Designing a minibinder against a Panacea domain protein

The target is an antitoxin SocA-like Panacea domain-containing protein from Cytophagales, and the sequence used here may be just one domain of it. The binding site spreads across several helices and neighbouring loops, mixing aromatic and aliphatic side chains with charged ones. All structures and binding effects described here come from computation, and none has been measured.

Target sequence: MENALAVANFFIKKSFDTGEPVTNMKLVKLVYIAHGWYLGLSGQPLLSEPVEAWKYGPVVPSVYYSFKDFGGDAIRQMATGFNSNEMAPVTLTDAELVPFLEKIWEVYGQYSGIDLSAMTHQDNTPWKMVWDTQGKHTNNVIIPNDLIKEYYQKLVNAPHATQSA

Starting binder, 71 residues: SLSSFSRKLLDIYNDVMRENPGMPASEAASIAIDRLFDRLGVTANNPGFFKLDDDQRRYVRNLLFGDDDDQ

Predicted complex (target, then binder):
């Protein structure tokens, strides 16, 4: 499992290297989507932190709050943490995740935060199931990893020509 | 490592290594992940979730930039 800020910083680095802007909303959705595909492909959680059902879709709160001061603007700096008695960017502990996260960026990195949020609001998504039953009435309800895993496992195991999101 | 990934991905990775003896594991993993996503039909042009419609985009835009709705 990884710190969500390490995964977030991977995508911020991709933004810097490619010139494709990443806002806080876009970043939060990229981190969630990576977590979802990793659950579907490996059966194990990518993130060490829970996903919550917010009005704007699935959110990992530490990622949202770390970058909220940018508002709707492109993020211009990585998250830092305390590492060996110095402040440094939060990094992945498993470098073998890089090919996977590169693929997530390739597929989703061109989309706006609005586009990615709309994807996660669709019917039969983990967010929608929690939102319709609990999230409308209670702030910060957790989207269980088992629900996210089940959704993405269906995508992994579905026939190619008939698959839908 | 790829040992934590599904059987589908592991089988593709082994095919890549067989086709490309001596290829670095990270490069083979990248190719295997590309092949898996292509087989799923999940690409930059078809990201696998959705057919985005204008109502869904409008709904999200209102959440971000409009008044709070009872949604």
């Amino acid at each position: 499992m990884e710190n969500a800020l390490a995964v977030a910083n991977f995508f911020i680095k991709k933004s810097f290297d490619t010139g494709e802007p990443v806002t806080n909303m876009k970043l939060v959705k990229l981190v969630y989507i990576a977590h979802g595909w990793y659950l579907g492909l490996s059966g194990q959680p990518l993130l060490s932190e829970p996903v919550e059902a917010w009005k704007y879709g699935p959110v990992v709160p530490s990622v949202y709050y770390s970058f909220k001061d940018f508002g709707g603007d492109a993020i211009r700096q990585m998250a830092t943490g305390f590492n060996s008695n110095e402040m440094a960017p939060v990094t992945l502990t498993d470098a073998e995740l890089v090919p996977f996260l590169e693929k997530i960026w390739e597929v989703y990195g061109q989309y706006s935060g609005i586009d990615l949020s709309a994807m996660t609001h669709q019917d039969n998504t983990p967010w929608k199931m929690v939102w319709d039953t609990q999230g409308k009435h209670t702030n910060n309800v957790i989207i269980p990893n088992d629900l996210i895993k089940e959704y993405y496992q269906k995508l992994v195991n579905a026939p190619h020509a008939t698959q839908s999101a | 490592s790829l040992s934590s990934f599904s059987r589908k991905l592991l089988d593709i990775y082994n095919d890549v290594m067989r086709e490309n003896p001596g290829m670095p594991a990270s490069e083979a993993a990248s190719i295997a992940i590309d092949r898996l996503f292509d087989r799923l039909g999940v690409t930059a042009n078809n990201p696998g979730f959705f057919k985005l419609d204008d109502d869904q985009r409008r709904y999200v835009r209102n959440l971000l930039f409009g008044d709070d709705d009872d949604q």

In the starting model, binder I33, F37, L40 and V42 lie along a patch that includes target W37, F100, K103 and V107. A binder loop runs past target Y108 and Y111, and the third helix meets target I114, D115 and A118. Substitutions always refer to the binder. Each variant is built on, and compared with, the best design so far, called the baseline.

What does A44I do? Binder A44 sits in a loop and hydrogen-bonds through the backbone with target Q110 and Y111. The variant is a poorer predicted binder and is set aside. Isoleucine rests against target Q110 and keeps the bond to Y111, but the bond to Q110 disappears. A bulky, branched side chain may make it harder for the backbone to hold its position here.

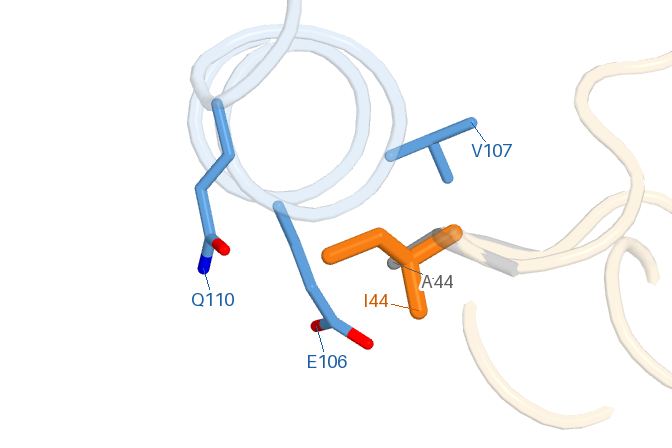
A44I near target E106, V107 and Q110, with the old side chain in gray, the new one in orange and target residues in blue. Only one of the repeated predictions is pictured each time, with dashes for its possible hydrogen bonds; the description keeps to bonds found in a majority of the models.

How does F37M+D68E fare? Binder F37, in the second helix, lies against target W37, L41 and K103, while loop residue D68 has no lasting contact. The pair is predicted to be severely damaging, and the model cannot place the binder reliably. Losing the ring is the likelier cause, since flexible methionine lacks a flat face to set against tryptophan, but the two substitutions are not separated.

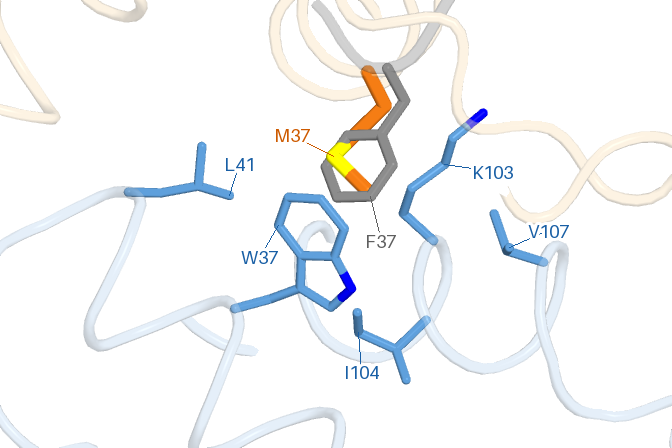
F37M with target W37, L41, K103, I104 and V107.

What happens with A29D? Binder A29, in the second helix, only grazes target P99. This variant comes out ahead in the prediction and becomes the baseline. Aspartate sits more closely against that proline, and elsewhere binder L2 reaches target F100 and binder V60 reaches target H121. Binder F37 loses target L41, and binder F49 loses target Y151. No salt bridge appears, so the benefit may come from a small adjustment in how the binder sits.

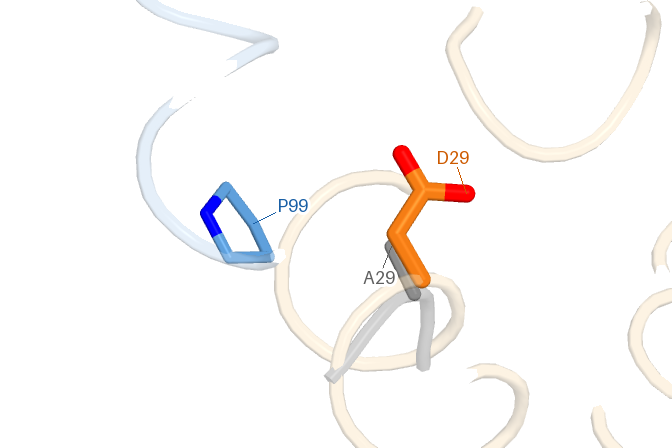
A29D beside target P99.

What is the effect of F5R+L64E? Both positions are in loops, with binder F5 against target Y38, L41 and S42, and binder L64 against target M25, Y56 and I114. The result is a predicted gain, and both substitutions join the baseline. R5 only brushes the old partners, and E64 lightly touches target K55 and Y56. The binder shifts, bringing its S1 to target E96, its L2 to target L41 and its F49 to target M119, though F49 leaves target L155. The new placement may more than repay the lost hydrophobic contact, but neither substitution can be credited alone.

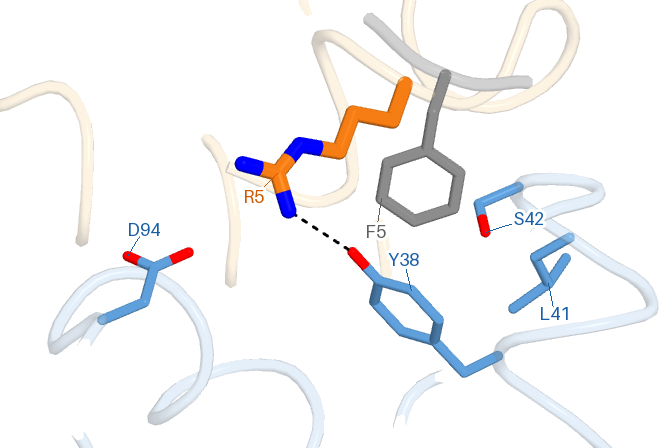
F5R with target Y38, L41, S42 and D94.

How does the model respond to R61F? Binder R61, in the third helix, now makes only light contact with target I114. The variant is far less likely to bind, by the model, and no dependable complex emerges. So faint a contact does not explain the loss. One possibility is that a large hydrophobic ring is unsuited to a position that may need to stay partly in water.

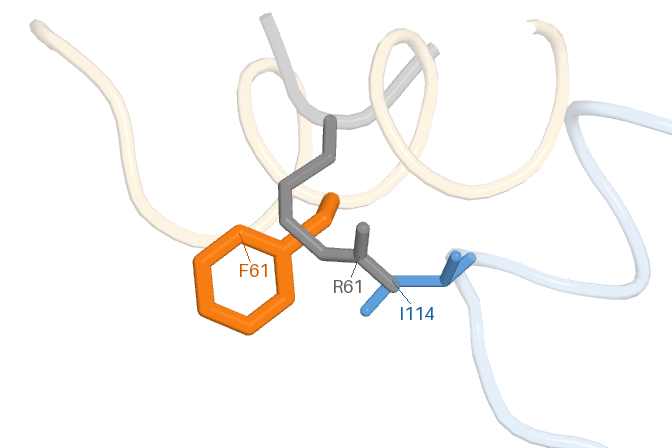
R61F next to target I114.

What comes of Q56V+D69N+D70Y? Binder Q56, in the third helix, skims target A118 and Q122. In the tail, binder D69 grazes target Y64, and binder D70 leans on target K68. The combination is predicted to be tolerated, with no clear gain, so the baseline stays. V56 settles on target A118, Y70 meets target W54, and N69 has no persistent partner. Binder L63 gains a backbone hydrogen bond with target Y56, while binder F50 and L52 lose their contacts with target Q122. These gains and losses may cancel.

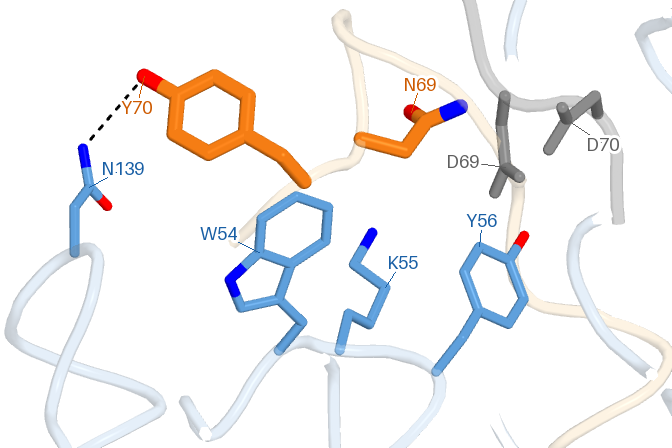
D70Y and D69N with target W54, K55, Y56 and N139, the old binder laid onto the new pose.

Where does I33Q+G48N lead? Binder I33, in the second helix, nestles against target P99, F100 and K103, and loop residue G48 just reaches target L155 and Q163. It leads to a large predicted loss, with no trustworthy placement of the binder. Glutamine brings a polar amide to a largely nonpolar contact, and replacing glycine may restrict the loop. Either could be responsible.

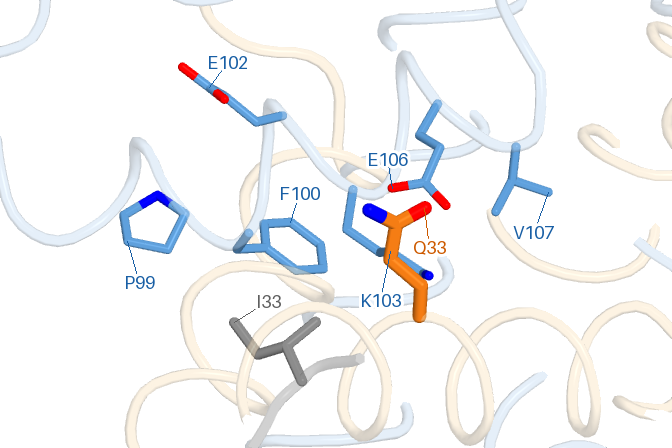
I33Q with target P99, F100, E102, K103, E106 and V107, the variant laid onto the earlier design's pose.

What does N45S do? Binder N45 is a loop residue in slight contact with target Y111. The prediction is essentially unchanged, and the substitution is not kept. Serine lightly touches target Q110 and Y111. One small polar residue probably serves as well as the other at such a marginal contact.

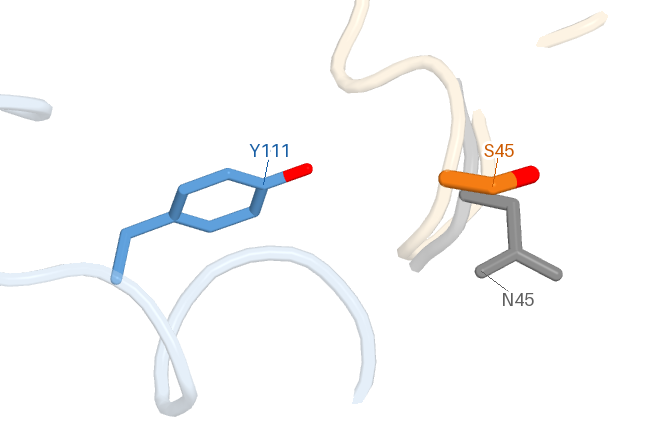
N45S beside target Y111.

How does A44P+F49H compare? Binder A44 makes its backbone hydrogen bonds with target Q110 and Y111, and binder F49, also in a loop, rests on target M119. The variant comes out level in the prediction and is not adopted. Unlike isoleucine, proline keeps both bonds, and it adds contact with target E106 and V107. H49 moves to target L155, and binder F50 takes over M119. Against that, binder F50 loses its bond with target Q122, and binder L52 leaves target A118 and Q122. The loop seems able to trade partners at little net cost.

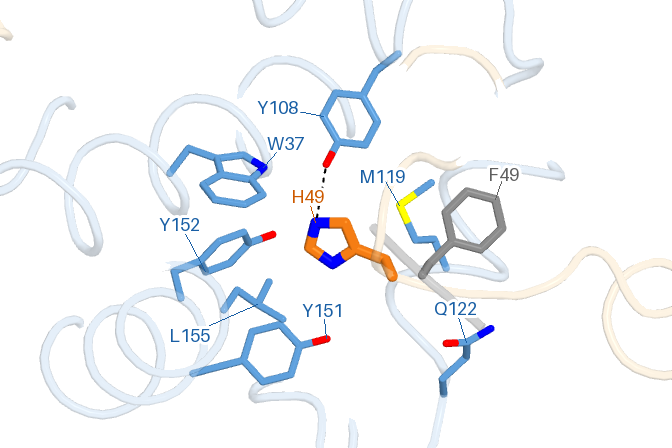
F49H with target W37, Y108, M119, Q122, Y151, Y152 and L155.

What follows from V42L? Binder V42, in the loop after the second helix, sits against target W37. The substitution is predicted to be damaging and is dropped. Leucine still meets that tryptophan, and binder F37 and E64 pick up target I104 and M25, respectively. However, binder D29 loses target P99, and binder F65 loses target Y56. The longer side chain may nudge the binder out of position, with consequences well away from the substitution.

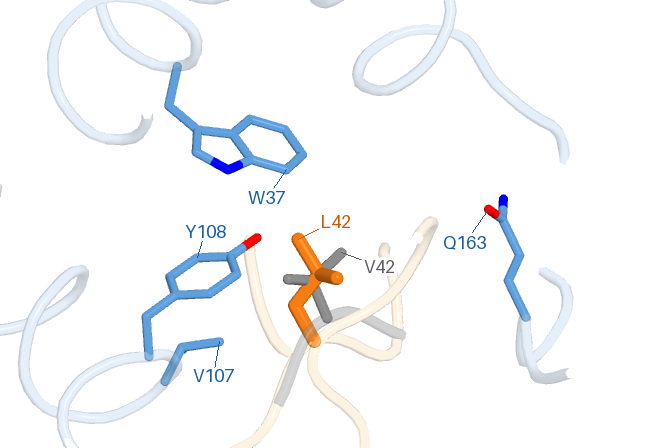
V42L with target W37, V107, Y108 and Q163.

What is the effect of S26D+Q56V? Binder S26, in the second helix, grazes target P99, and binder Q56 skims target A118 and Q122. Predicted binding stays about the same, and the baseline stands. D26 remains on the fringe of the proline, while V56 lies against target A118 and H121. The added nonpolar contact may be too peripheral to matter.

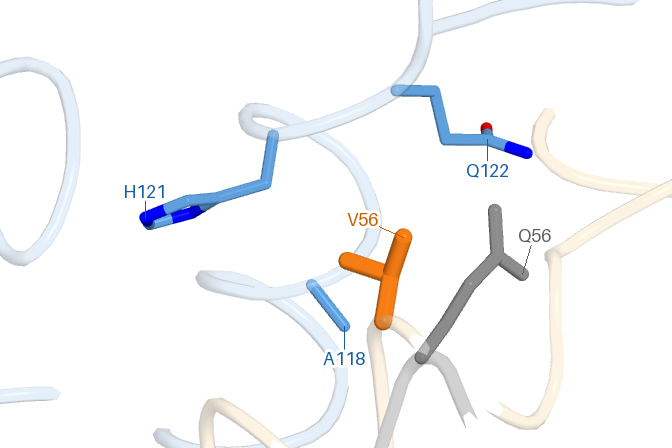
Q56V with target A118, H121 and Q122.

What happens with F49N alone? The ring of binder F49 lies on target M119. The substitution is predicted to be tolerated but brings no advantage, so it is not kept. The binder shifts, and asparagine makes only a glancing contact with target Q122. Binder F50 and L52 lose their hold on Q122, and binder Y59 leaves target H121. Binder F50 again covers target M119, which may be why the ring at position 49 is dispensable.

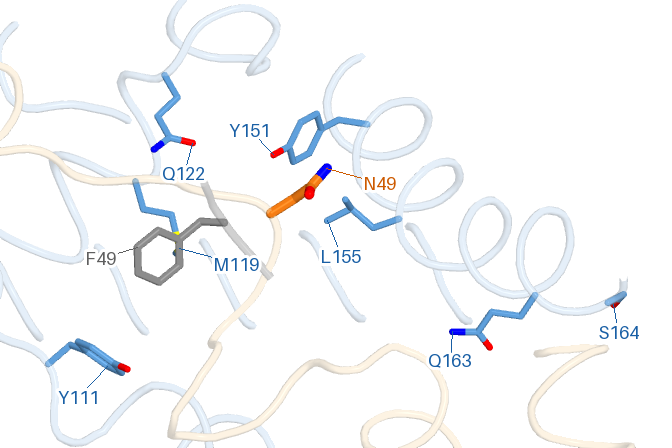
F49N with target Y111, M119, Q122, Y151, L155, Q163 and S164.

How does F49H+R61E+D69N fare? Binder F49 rests on target M119, while binder R61 and D69 lightly touch target I114 and Y64, respectively. The variant is neither ahead nor behind in the prediction, and the baseline holds. H49 meets target W37 and L155, E61 lies against target I114, and N69 hydrogen-bonds to the backbone of target A53. Binder F50 covers target M119 once more, but the binder loses contacts with target E96 and P99 and a backbone bond with target Y108. Since glutamate is accepted here, the trouble with R61F probably lies in the ring more than in the missing positive charge.

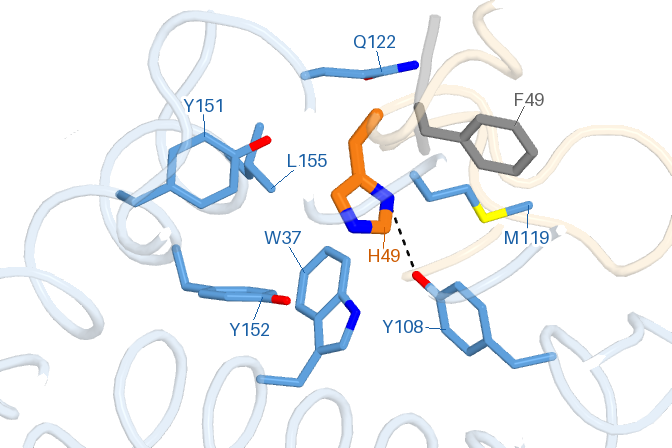
F49H with target W37, Y108, M119, Q122, Y151, Y152 and L155.

What comes of L36E+L40Q+F49Y? In the second helix, binder L36 grazes target L41, while binder L40 sits against target W37 and V156 and makes a backbone hydrogen bond with target Q163. Binder F49 lies on target M119. The variant falls far behind in the prediction, leaving no reliable picture of the complex. Position 49 has accepted other residues, so suspicion falls on the leucines. Making them polar could disturb both the interface and the binder's own core.

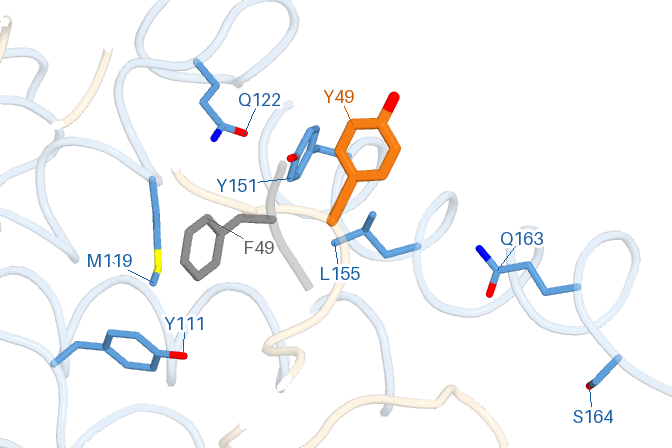
F49Y with target Y111, M119, Q122, Y151, L155, Q163 and S164.

Where does L40S+P47M+Q71L lead? Binder L40 contacts target W37, V156 and Q163. Loop residue P47 lies against target Y108 and Y111, with a backbone hydrogen bond to Y108, and the terminal Q71 has no regular partner. This is a much poorer predicted binder, which the model cannot position with confidence. Serine would leave the nonpolar patch uncovered, and methionine would give up proline's rigidity. Both variants with a polar residue at position 40 lose heavily, though neither isolates it.

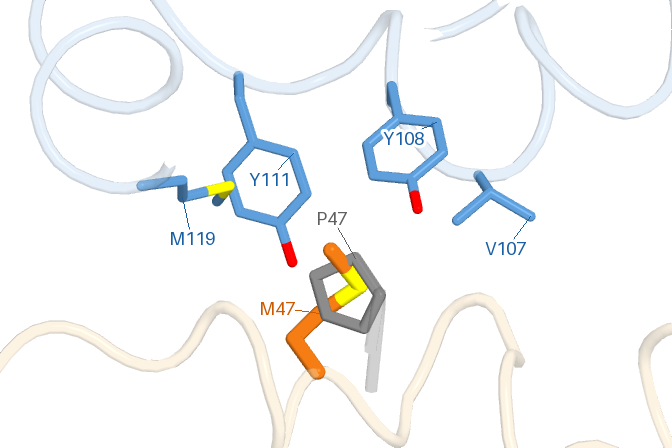
P47M with target V107, Y108, Y111 and M119.

What does S3R+F49H+D70Y do? Binder S3, near the start of the chain, has no stable contact, binder F49 rests on target M119, and binder D70 leans on target K68. The combination is predicted to be advantageous and becomes the baseline. Y70 sits among target M25, W54, Y56 and Y64, H49 meets target S164, and R3 just reaches target E96. Binder L2 and R5 gain target S42, and R5 also gains target Q44, while a bond with target E96 and contacts with target Q122 are lost. A tyrosine among aromatic rings is a plausible help. Yet D70Y and F49H each appeared in neutral variants, and S3R is not tested alone, so the credit belongs to the set.

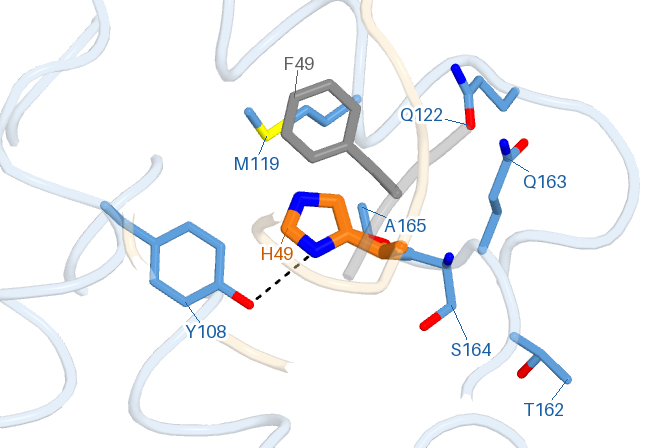
F49H with target Y108, M119, Q122, T162, Q163, S164 and A165.

How does A44P fare on its own in this baseline? Binder A44 still hydrogen-bonds through the backbone with target Q110 and Y111. Proline is predicted to be tolerated, without an improvement that would carry it forward. It preserves both bonds and touches target E106 and V107. Binder H49 also gains a hydrogen bond with target Y151, and binder E64 and F65 gain contacts with target Y56 and M25, respectively. The compact ring seems to fit the loop, but extra contacts do not necessarily improve a prediction.

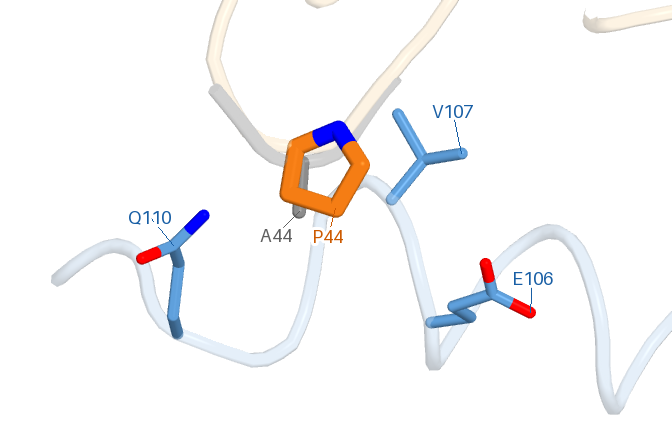
A44P near target E106, V107 and Q110.

What happens with A44P+Q56V? Binder A44 has the same backbone bonds, and binder Q56 now rests on target A118. The pair makes no appreciable difference to predicted binding and is not retained. P44 again keeps the bonds and meets target E106 and V107, while V56 touches target A118 and Q122. As proline alone is neutral, valine appears to add little.

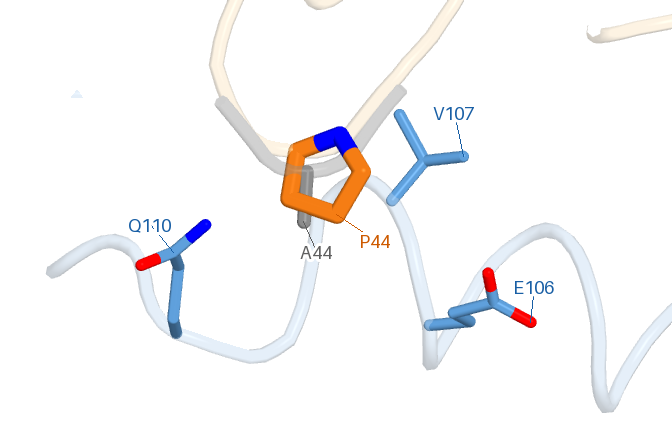
A44P, from the paired variant, with target E106, V107 and Q110.

What is the effect of L2F+L40F? Binder L2, in the opening loop, lies against target Y38, L41, S42 and F100, and binder L40 against target W37 and V156. The variant is less likely to bind, by the model, and is discarded. Both rings keep the old partners, with F2 adding target L97 and F40 adding target L41. Binder F50 gains target Y151, while binder R5 loses target Q44. The contacts do not readily explain the loss, although one or both rings may crowd a space that leucine already fills.

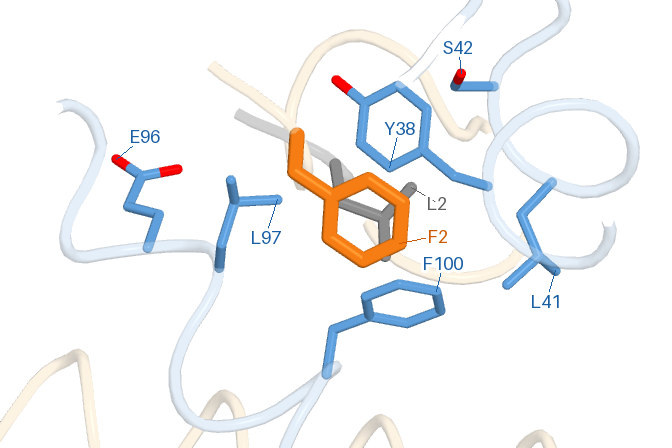
L2F with target Y38, L41, S42, E96, L97 and F100.

The best design overall carries S3R+F5R+A29D+F49H+L64E+D70Y. It is a far better predicted binder than the starting design, and its interface is modelled with confidence.

Final binder sequence: SLRSRSRKLLDIYNDVMRENPGMPASEADSIAIDRLFDRLGVTANNPGHFKLDDDQRRYVRNLEFGDDDYQ

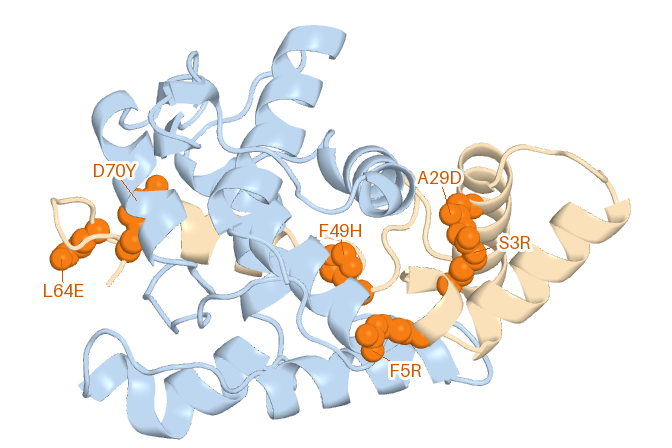
The final complex, with the target in pale blue, the binder in pale orange and the side chains that differ from the start as orange spheres.

Against this target, the predictions favor a well-fitted hydrophobic surface. Binder I33 covers target P99, F100 and K103, binder F37, L40 and V42 gather around target W37, and binder L2 lies by target Y38, L41 and F100. The evidence supports keeping the ring at position 37 and aliphatic residues at 33 and 40, although these were only changed in combinations. Valine is preferred to leucine at 42.

In the binder's central loop, the predictions favor compact alanine or proline at 44, preserving the backbone bonds with target Q110 and Y111, and retaining P47 against target Y108 and Y111. Binder F50 and L52 cover target M119, and binder V60 meets target I114 and A118. Salt bridges join binder D34 to target K103 and binder R57 to target D115, though none of these supporting residues was varied.

At the binder's margins, the predictions favor aspartate at 29, R5 together with E64, and the set of R3, H49 and Y70, with the tyrosine among the target's aromatic rings. Positions 26, 45, 49, 56 and 69 appear to allow some freedom. The changes to avoid are polar replacements in the hydrophobic patch, phenylalanine at 61, and added bulk such as leucine at 42, isoleucine at 44 or paired phenylalanines at 2 and 40.